User: How can a nanobody grip a site where exposed leucines lie among charged side chains? The target is a response regulatory domain-containing protein.

Target sequence: MAKVMVVDDAYSDLQVMESILRSAGHEVVTYLDGEHLEEKIVVERPDVLLLDIVMPKRNGFDVLRGLRKDQRTKQTHVVVVSSKNQESDRLWGLKQGADEYLPKPFTAEQLLTAVRRFAR

Starting nanobody: DVQLVESGGGLVQAGGSLRLSCAASGFTVNSALMYWGRQAPGKGREWVSGISRGPGLIAYASSVKGRFTISRDNAKNTLYLQMNNLKPEDTALYYCAKDLEYGFSDDDYWGQGTQVTVSS

Co-folded model of the target and the binder:
């Protein structure tokens, strides 16, 4: 079991991920944007953050970089979720501090496998 | 104290293979973002391949993808770089590094390096 925070500006993607994760018995909290994410993490204390990188208003890599510089959130486990699937995208994710990269589209099994790595 | 000791370099003919090792102490390789870099004579440092803290997002520079494989053995606390189909342009001092602040800064911990020389 894990507490999973999901940040994705596409409501349909949030619903799919939430449904899969809740059906597997995880606690889920969702947000449509990365605004004030550090404070949300302090309040919610998730075991893992699923963070969509491709967001129109704010680059998810900028969000990730911000989490890694904030002492309260720098250790938070982050799975980057992205429709970008080139090796350069994986490299950039690694450089920004991602713990895992989950390309879209993904299967339910792929999503659950990624989250299970951070469950207690 | 963090220490990184590279080994496994040497002189090899083009098309050949070498396996580099990086023995780590003072921390657990699975708990850190680790990477290999290289520096050819008269050139700047080039990032080669990296692996995130476990479970391990892996990425490669385009010049080595398909030929090099990064891995780690947590029981031996050792990072590896398997280099296949070596080319003269792979000639360089190879070093492993432990990332401190995401973004691969000069402040990272670095080993002394192991020389790889590929003859034509």

Expert: It has to cover the greasy surface without stranding the charges nearby. All structures and outcomes here are computed, not measured, with each mutation judged by how a model scores the interface. Numbering is sequential along each chain, not by an antibody scheme.

At the start, the nanobody's Leu33, Trp47, Leu57 and Ala59 cover the target's helical Leu91 and Leu94. CDR2 also reaches a neighbouring strand and loops, while CDR3 lies around target Lys95.

User: What does Gly50→Ile in CDR2 do?

Expert: Predicted affinity decreases sharply. Gly50 only grazes target Leu94, and the variant has no reliable binding pose. There may be too little room for a branched side chain.

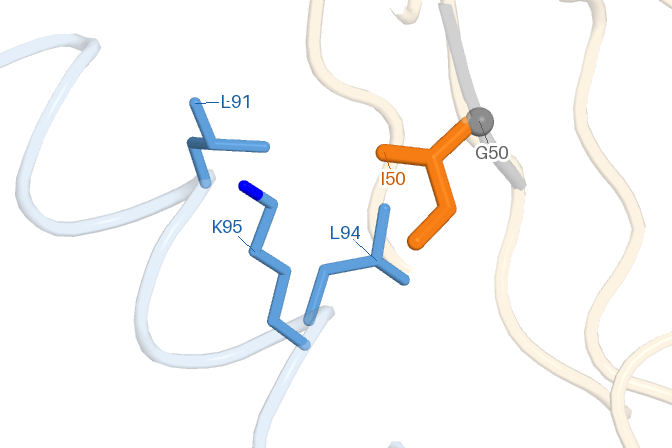
Gly50→Ile overlaid on the earlier pose near target Leu91, Leu94 and Lys95, with the old residue gray, the new orange and the target's blue. These views use one predicted model apiece and draw its polar contacts as dashes; the text goes by what most predictions agree on, which may be fewer bonds.

User: And Gly50→Phe with Leu57→Gln?

Expert: The pair is expected to hurt badly. Leu57 in CDR2 rests against target Leu94, Ala98, Glu100 and Tyr101, whereas the variant cannot be placed confidently. Crowding at 50, polarity at 57 or both could be responsible.

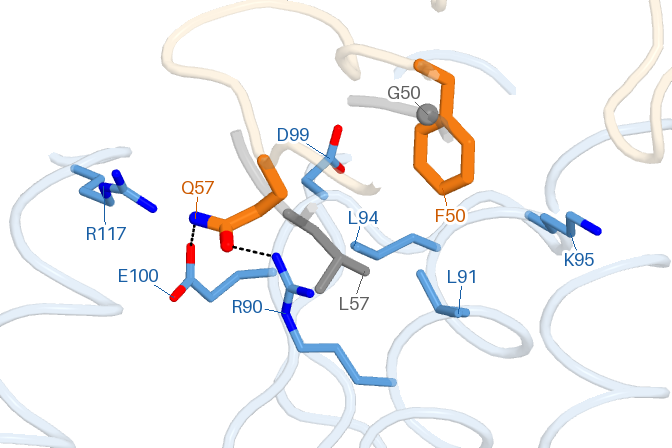
Gly50→Phe and Leu57→Gln with target Arg90, Leu91, Leu94 and Glu100.

User: What about Glu101→Asp in CDR3?

Expert: Predicted affinity increases, making this the best design so far. Glu101 has no consistent partner, and the shorter aspartate only brushes target Lys74. The binder's Phe104 gains contact with target Arg68, while its Gly103 loses a backbone hydrogen bond to target Lys95. The loop may settle differently, but these contacts do not clearly explain the gain.

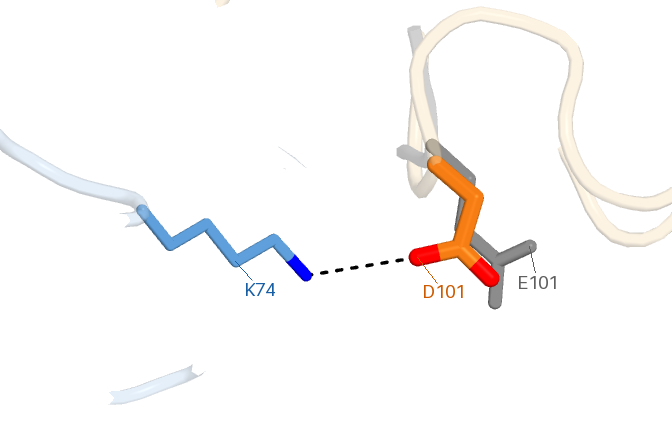
Glu101→Asp with target Lys74.

User: Keeping Asp101, how does Leu57→Ile fare?

Expert: It is far inferior by the score. Leucine's fit between target Leu94 and the strand at Tyr101 gives way to an uncertain pose. Isoleucine is similarly greasy but branches nearer the backbone, so shape probably matters.

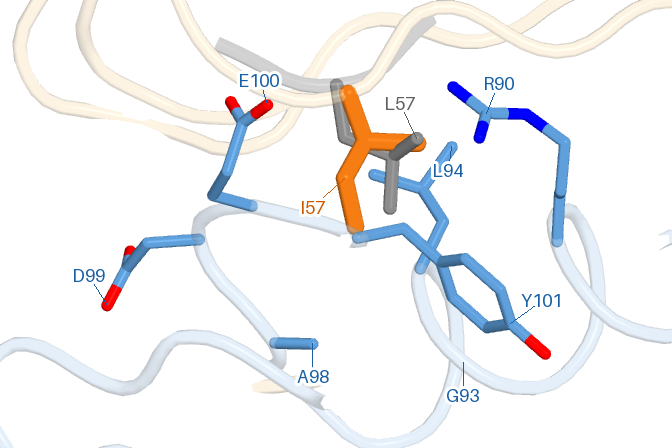
Leu57→Ile with target Leu94, Ala98, Glu100 and Tyr101.

User: And Ala59→Leu in CDR2?

Expert: Predicted affinity decreases steeply. Alanine's methyl group sits against target Leu91, and no dependable pose emerges with leucine. The space may admit only a small group.

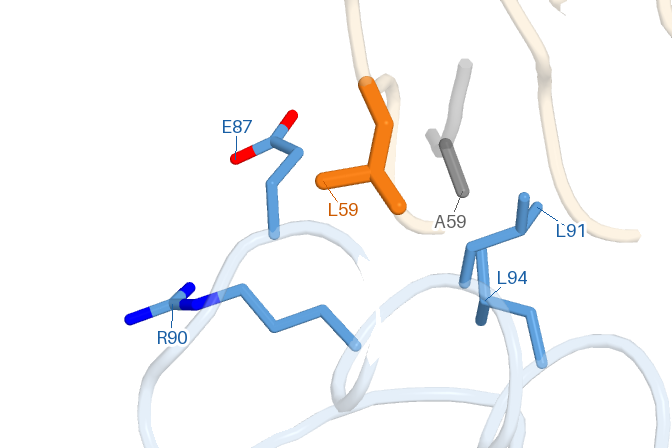
Ala59→Leu with target Glu87, Arg90, Leu91 and Leu94.

User: What happens with Tyr102→Gly in CDR3?

Expert: This is expected to hurt greatly. Tyr102 lies against target Arg68 and Gly97, and without it the placement is uncertain. Glycine removes the ring and may also loosen the loop.

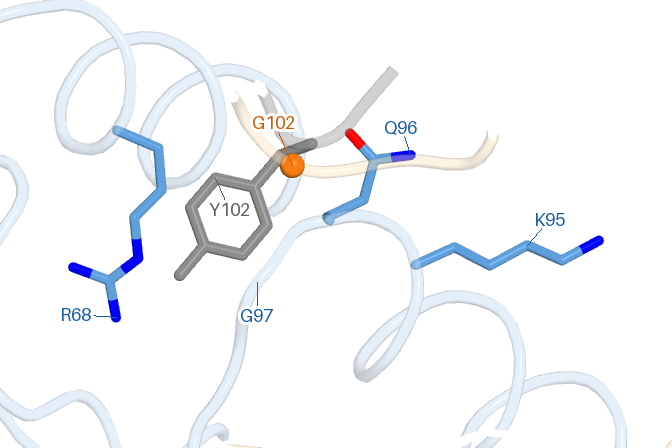
Tyr102→Gly with target Arg68, Lys95, Gln96 and Gly97.

User: How about Arg53→Tyr in CDR2?

Expert: By the score, it is much inferior. Despite lying near the positive target Arg68, Arg53 forms a salt bridge with target Asp99 and hydrogen-bonds to the target's Gln75 side chain and Gln75 and Thr76 backbone. Tyrosine yields no trustworthy pose, plausibly because it lacks the charge and multiple donors.

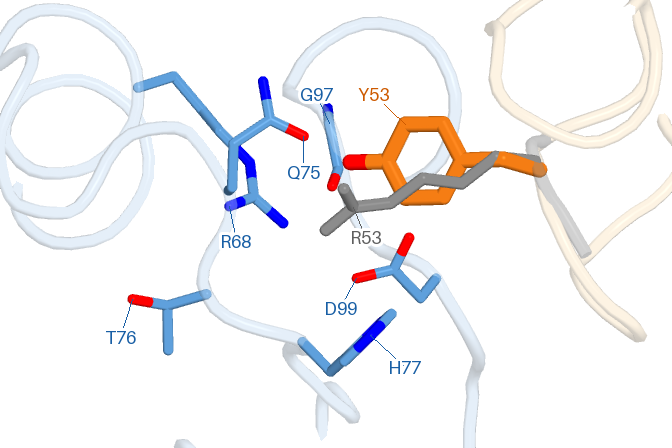
Arg53→Tyr overlaid on the earlier pose near target Arg68, Gln75, Thr76 and Asp99.

User: And Tyr102→Gln?

Expert: There is a large decrease in predicted affinity, and the pose is unresolved. Glutamine can hydrogen-bond, but probably cannot replace a broad ring against target Arg68 and Gly97.

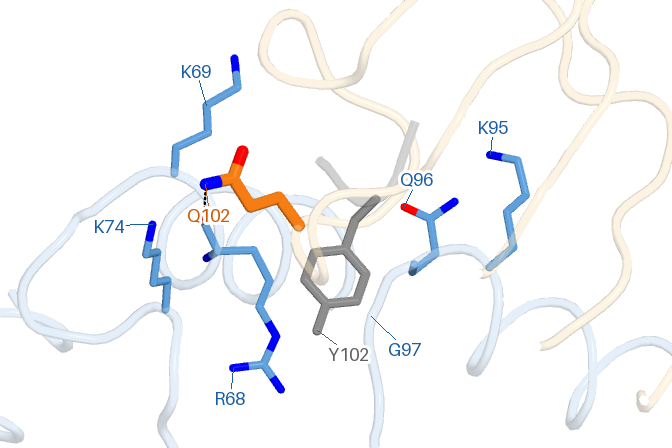
Tyr102→Gln with target Arg68, Gln96 and Gly97.

User: What about Arg53→His with Ile58→Arg, both in CDR2?

Expert: Together they are expected to hurt severely, and no convincing pose appears. Histidine is short and mostly neutral, an unlikely substitute in the bridge to target Asp99. Ile58 barely reaches target Arg90, where a new arginine might meet repulsion. The two effects cannot be separated.

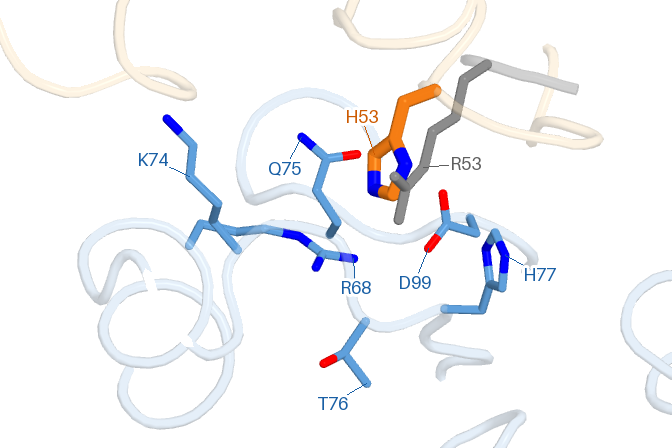
Arg53→His with target Arg68, Gln75, Thr76 and Asp99.

User: What does Pro55→Asp in CDR2 do?

Expert: Predicted affinity is about unchanged, so Pro55 stays. Proline rests on target Arg117, which aspartate only skims. Meanwhile, the binder's Gly54 backbone gains a hydrogen bond to that arginine and its Ser52 settles against target Asp99, perhaps offsetting the loss.

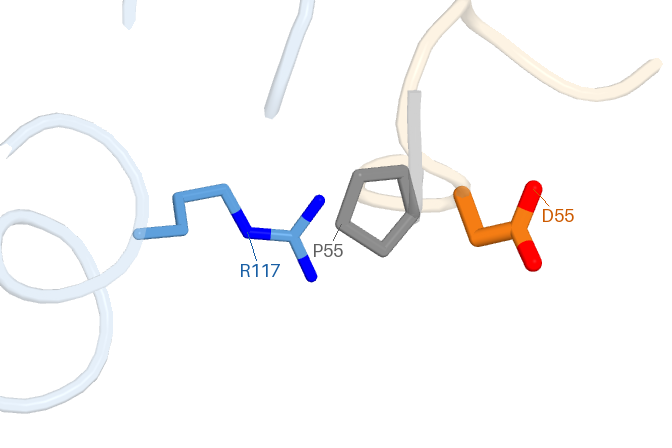
Pro55→Asp with target Arg117.

User: And Tyr102→Asn?

Expert: This variant is far inferior by the score. Tyrosine's contact with target Arg68 and Gly97 is replaced by an unsettled pose. With glycine and glutamine behaving alike, the large aromatic surface seems important.

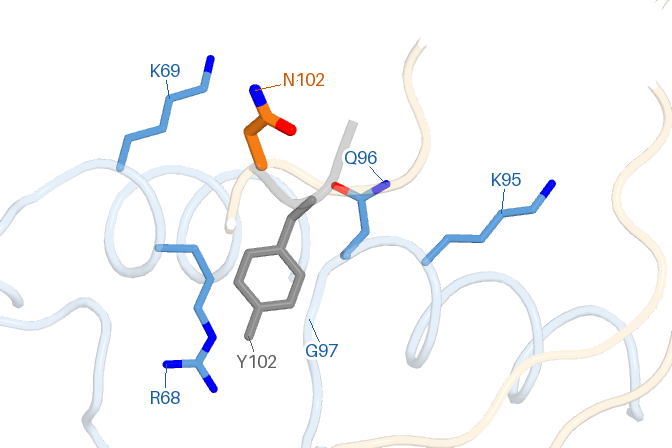
Tyr102→Asn with target Arg68, Gln96 and Gly97.

User: How does Ala59→Ile compare with the best design so far?

Expert: Predicted affinity decreases greatly, with no reliable placement. Like leucine, isoleucine probably overfills the space alanine occupies beside target Leu91.

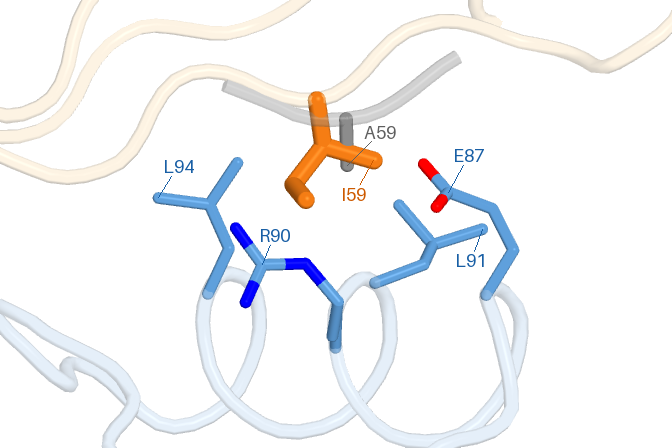
Ala59→Ile with target Glu87, Arg90, Leu91 and Leu94.

User: What about Leu57→Trp with Ile58→Thr?

Expert: The pair is expected to help, and this becomes the best design so far. Trp57 keeps leucine's partners, adds target Arg90, Gly93 and Asp99, and hydrogen-bonds to the backbone of target Ala98. Its indole offers a broad face and an NH donor, which may suit this junction of helix, loop and strand.

Thr58 makes a backbone hydrogen bond to target Arg90, which Ile58 only grazes in the preceding best design, and the binder's Ala59 now touches that arginine too. Neither mutation can take the credit alone.

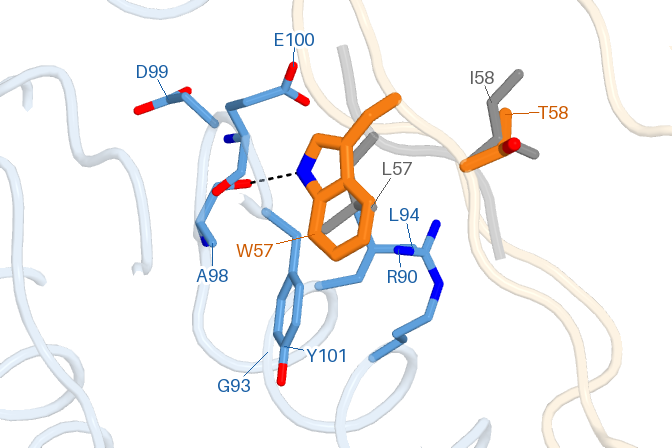
Leu57→Trp and Ile58→Thr with target Arg90, Gly93, Leu94, Ala98 and Tyr101.

User: Carrying both forward, what does Leu33→Met in CDR1 do?

Expert: Predicted affinity decreases. Methionine keeps leucine's contact with target Leu94 and adds target Lys95, but the binder's Phe104 loses target Arg68. That loss, or methionine's flexibility, may outweigh the extra reach.

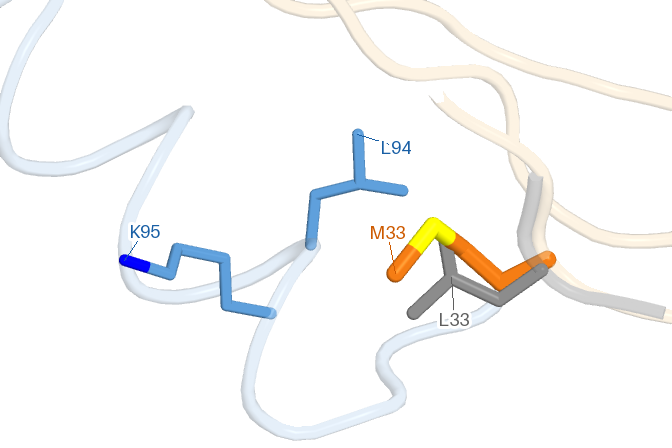
Leu33→Met with target Leu94 and Lys95.

User: And Trp57→Ser?

Expert: It is expected to hurt considerably. Tryptophan's wide footprint shrinks to contact and a hydrogen bond with target Glu100. Elsewhere, binder Ser52 engages target Asp99, and the binder's own Asp99 forms a salt bridge with target Lys95. However, binder Ala59 and Phe104 lose target Leu94 and Arg68, respectively. The new polar contacts apparently cannot repay the lost packing.

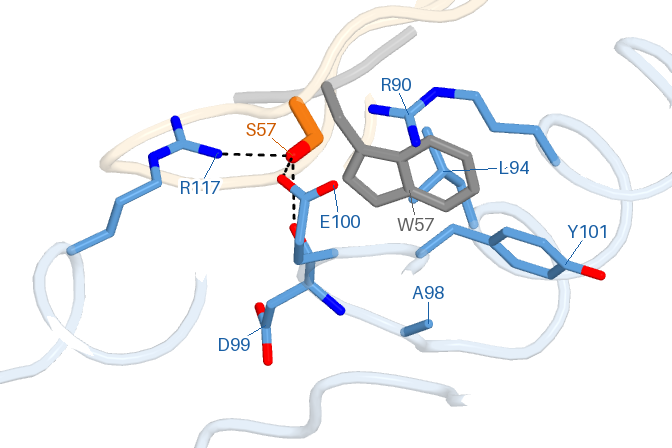
Trp57→Ser with target Leu94, Ala98, Glu100 and Tyr101.

User: How does Arg53→Ser fare?

Expert: Predicted affinity decreases sharply, leaving the pose in doubt. Serine is uncharged and probably too short to link target Asp99 with the loop at Gln75 and Thr76, as arginine does.

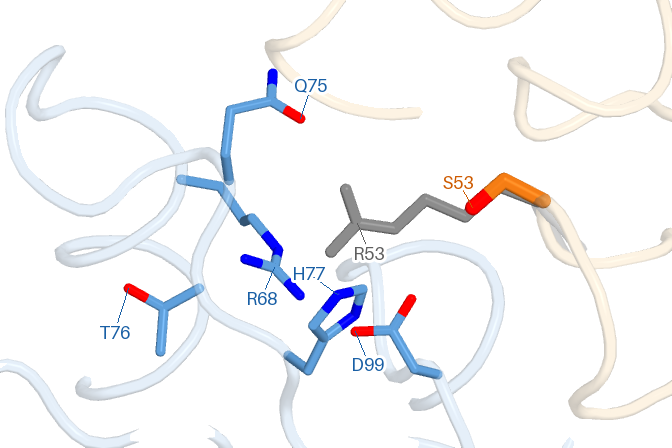
Arg53→Ser overlaid on the earlier pose near target Gln75, Thr76 and Asp99.

User: What about Ala32→Tyr in CDR1?

Expert: It is superior by the score and is kept. Neither residue touches the target consistently, so the contacts do not explain the gain. An effect on loop shape is possible.

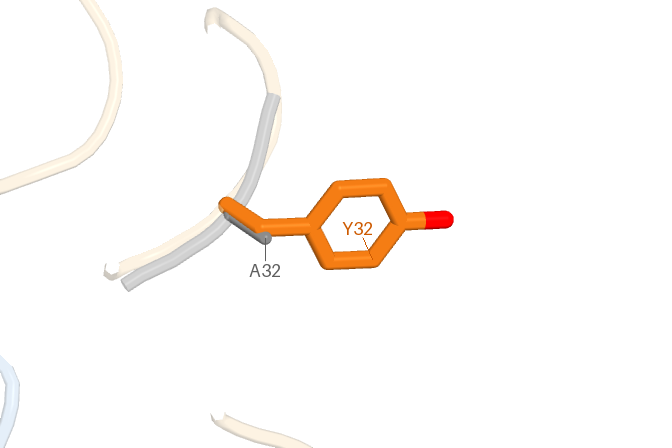
Ala32→Tyr, with no target residue close enough to draw.

User: Which design is best overall?

Expert: The one combining Ala32→Tyr, Leu57→Trp, Ile58→Thr and Glu101→Asp. It is far superior to the start by the score, and its interface is predicted with confidence.

Its sequence: DVQLVESGGGLVQAGGSLRLSCAASGFTVNSYLMYWGRQAPGKGREWVSGISRGPGWTAYASSVKGRFTISRDNAKNTLYLQMNNLKPEDTALYYCAKDLDYGFSDDDYWGQGTQVTVSS

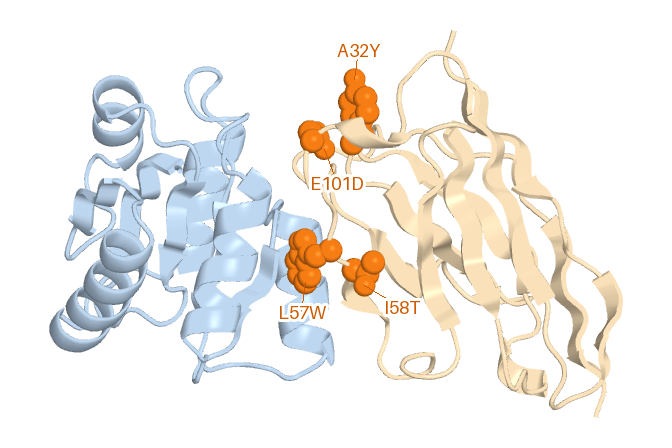
The final complex, with the target pale blue, the binder pale orange and side chains that differ from the start as orange spheres.

User: So what does this target want from a binder?

Expert: The predictions favor a closely fitted hydrophobic cover over target Leu91 and Leu94, made from the binder's Leu33, Trp47, a small Ala59 and a broad Trp57, paired with Thr58. They also favor arginine at 53, linking target Asp99 to the Gln75 loop, and tyrosine at 102 against target Arg68 and Gly97.

At the edges, the binder's Tyr60 and Lys65 meet target Glu87, and its Phe104 lies on target Arg65, Arg68 and Lys69, though no variant tests these binder positions or Trp47. The binder's Tyr32 and Asp101 are favored despite little or no direct contact, and position 55 tolerates aspartate.

The predictions argue against bulk at binder positions 50 and 59, isoleucine or serine at 57, methionine at 33, and giving up either the arginine at 53 or the ring at 102.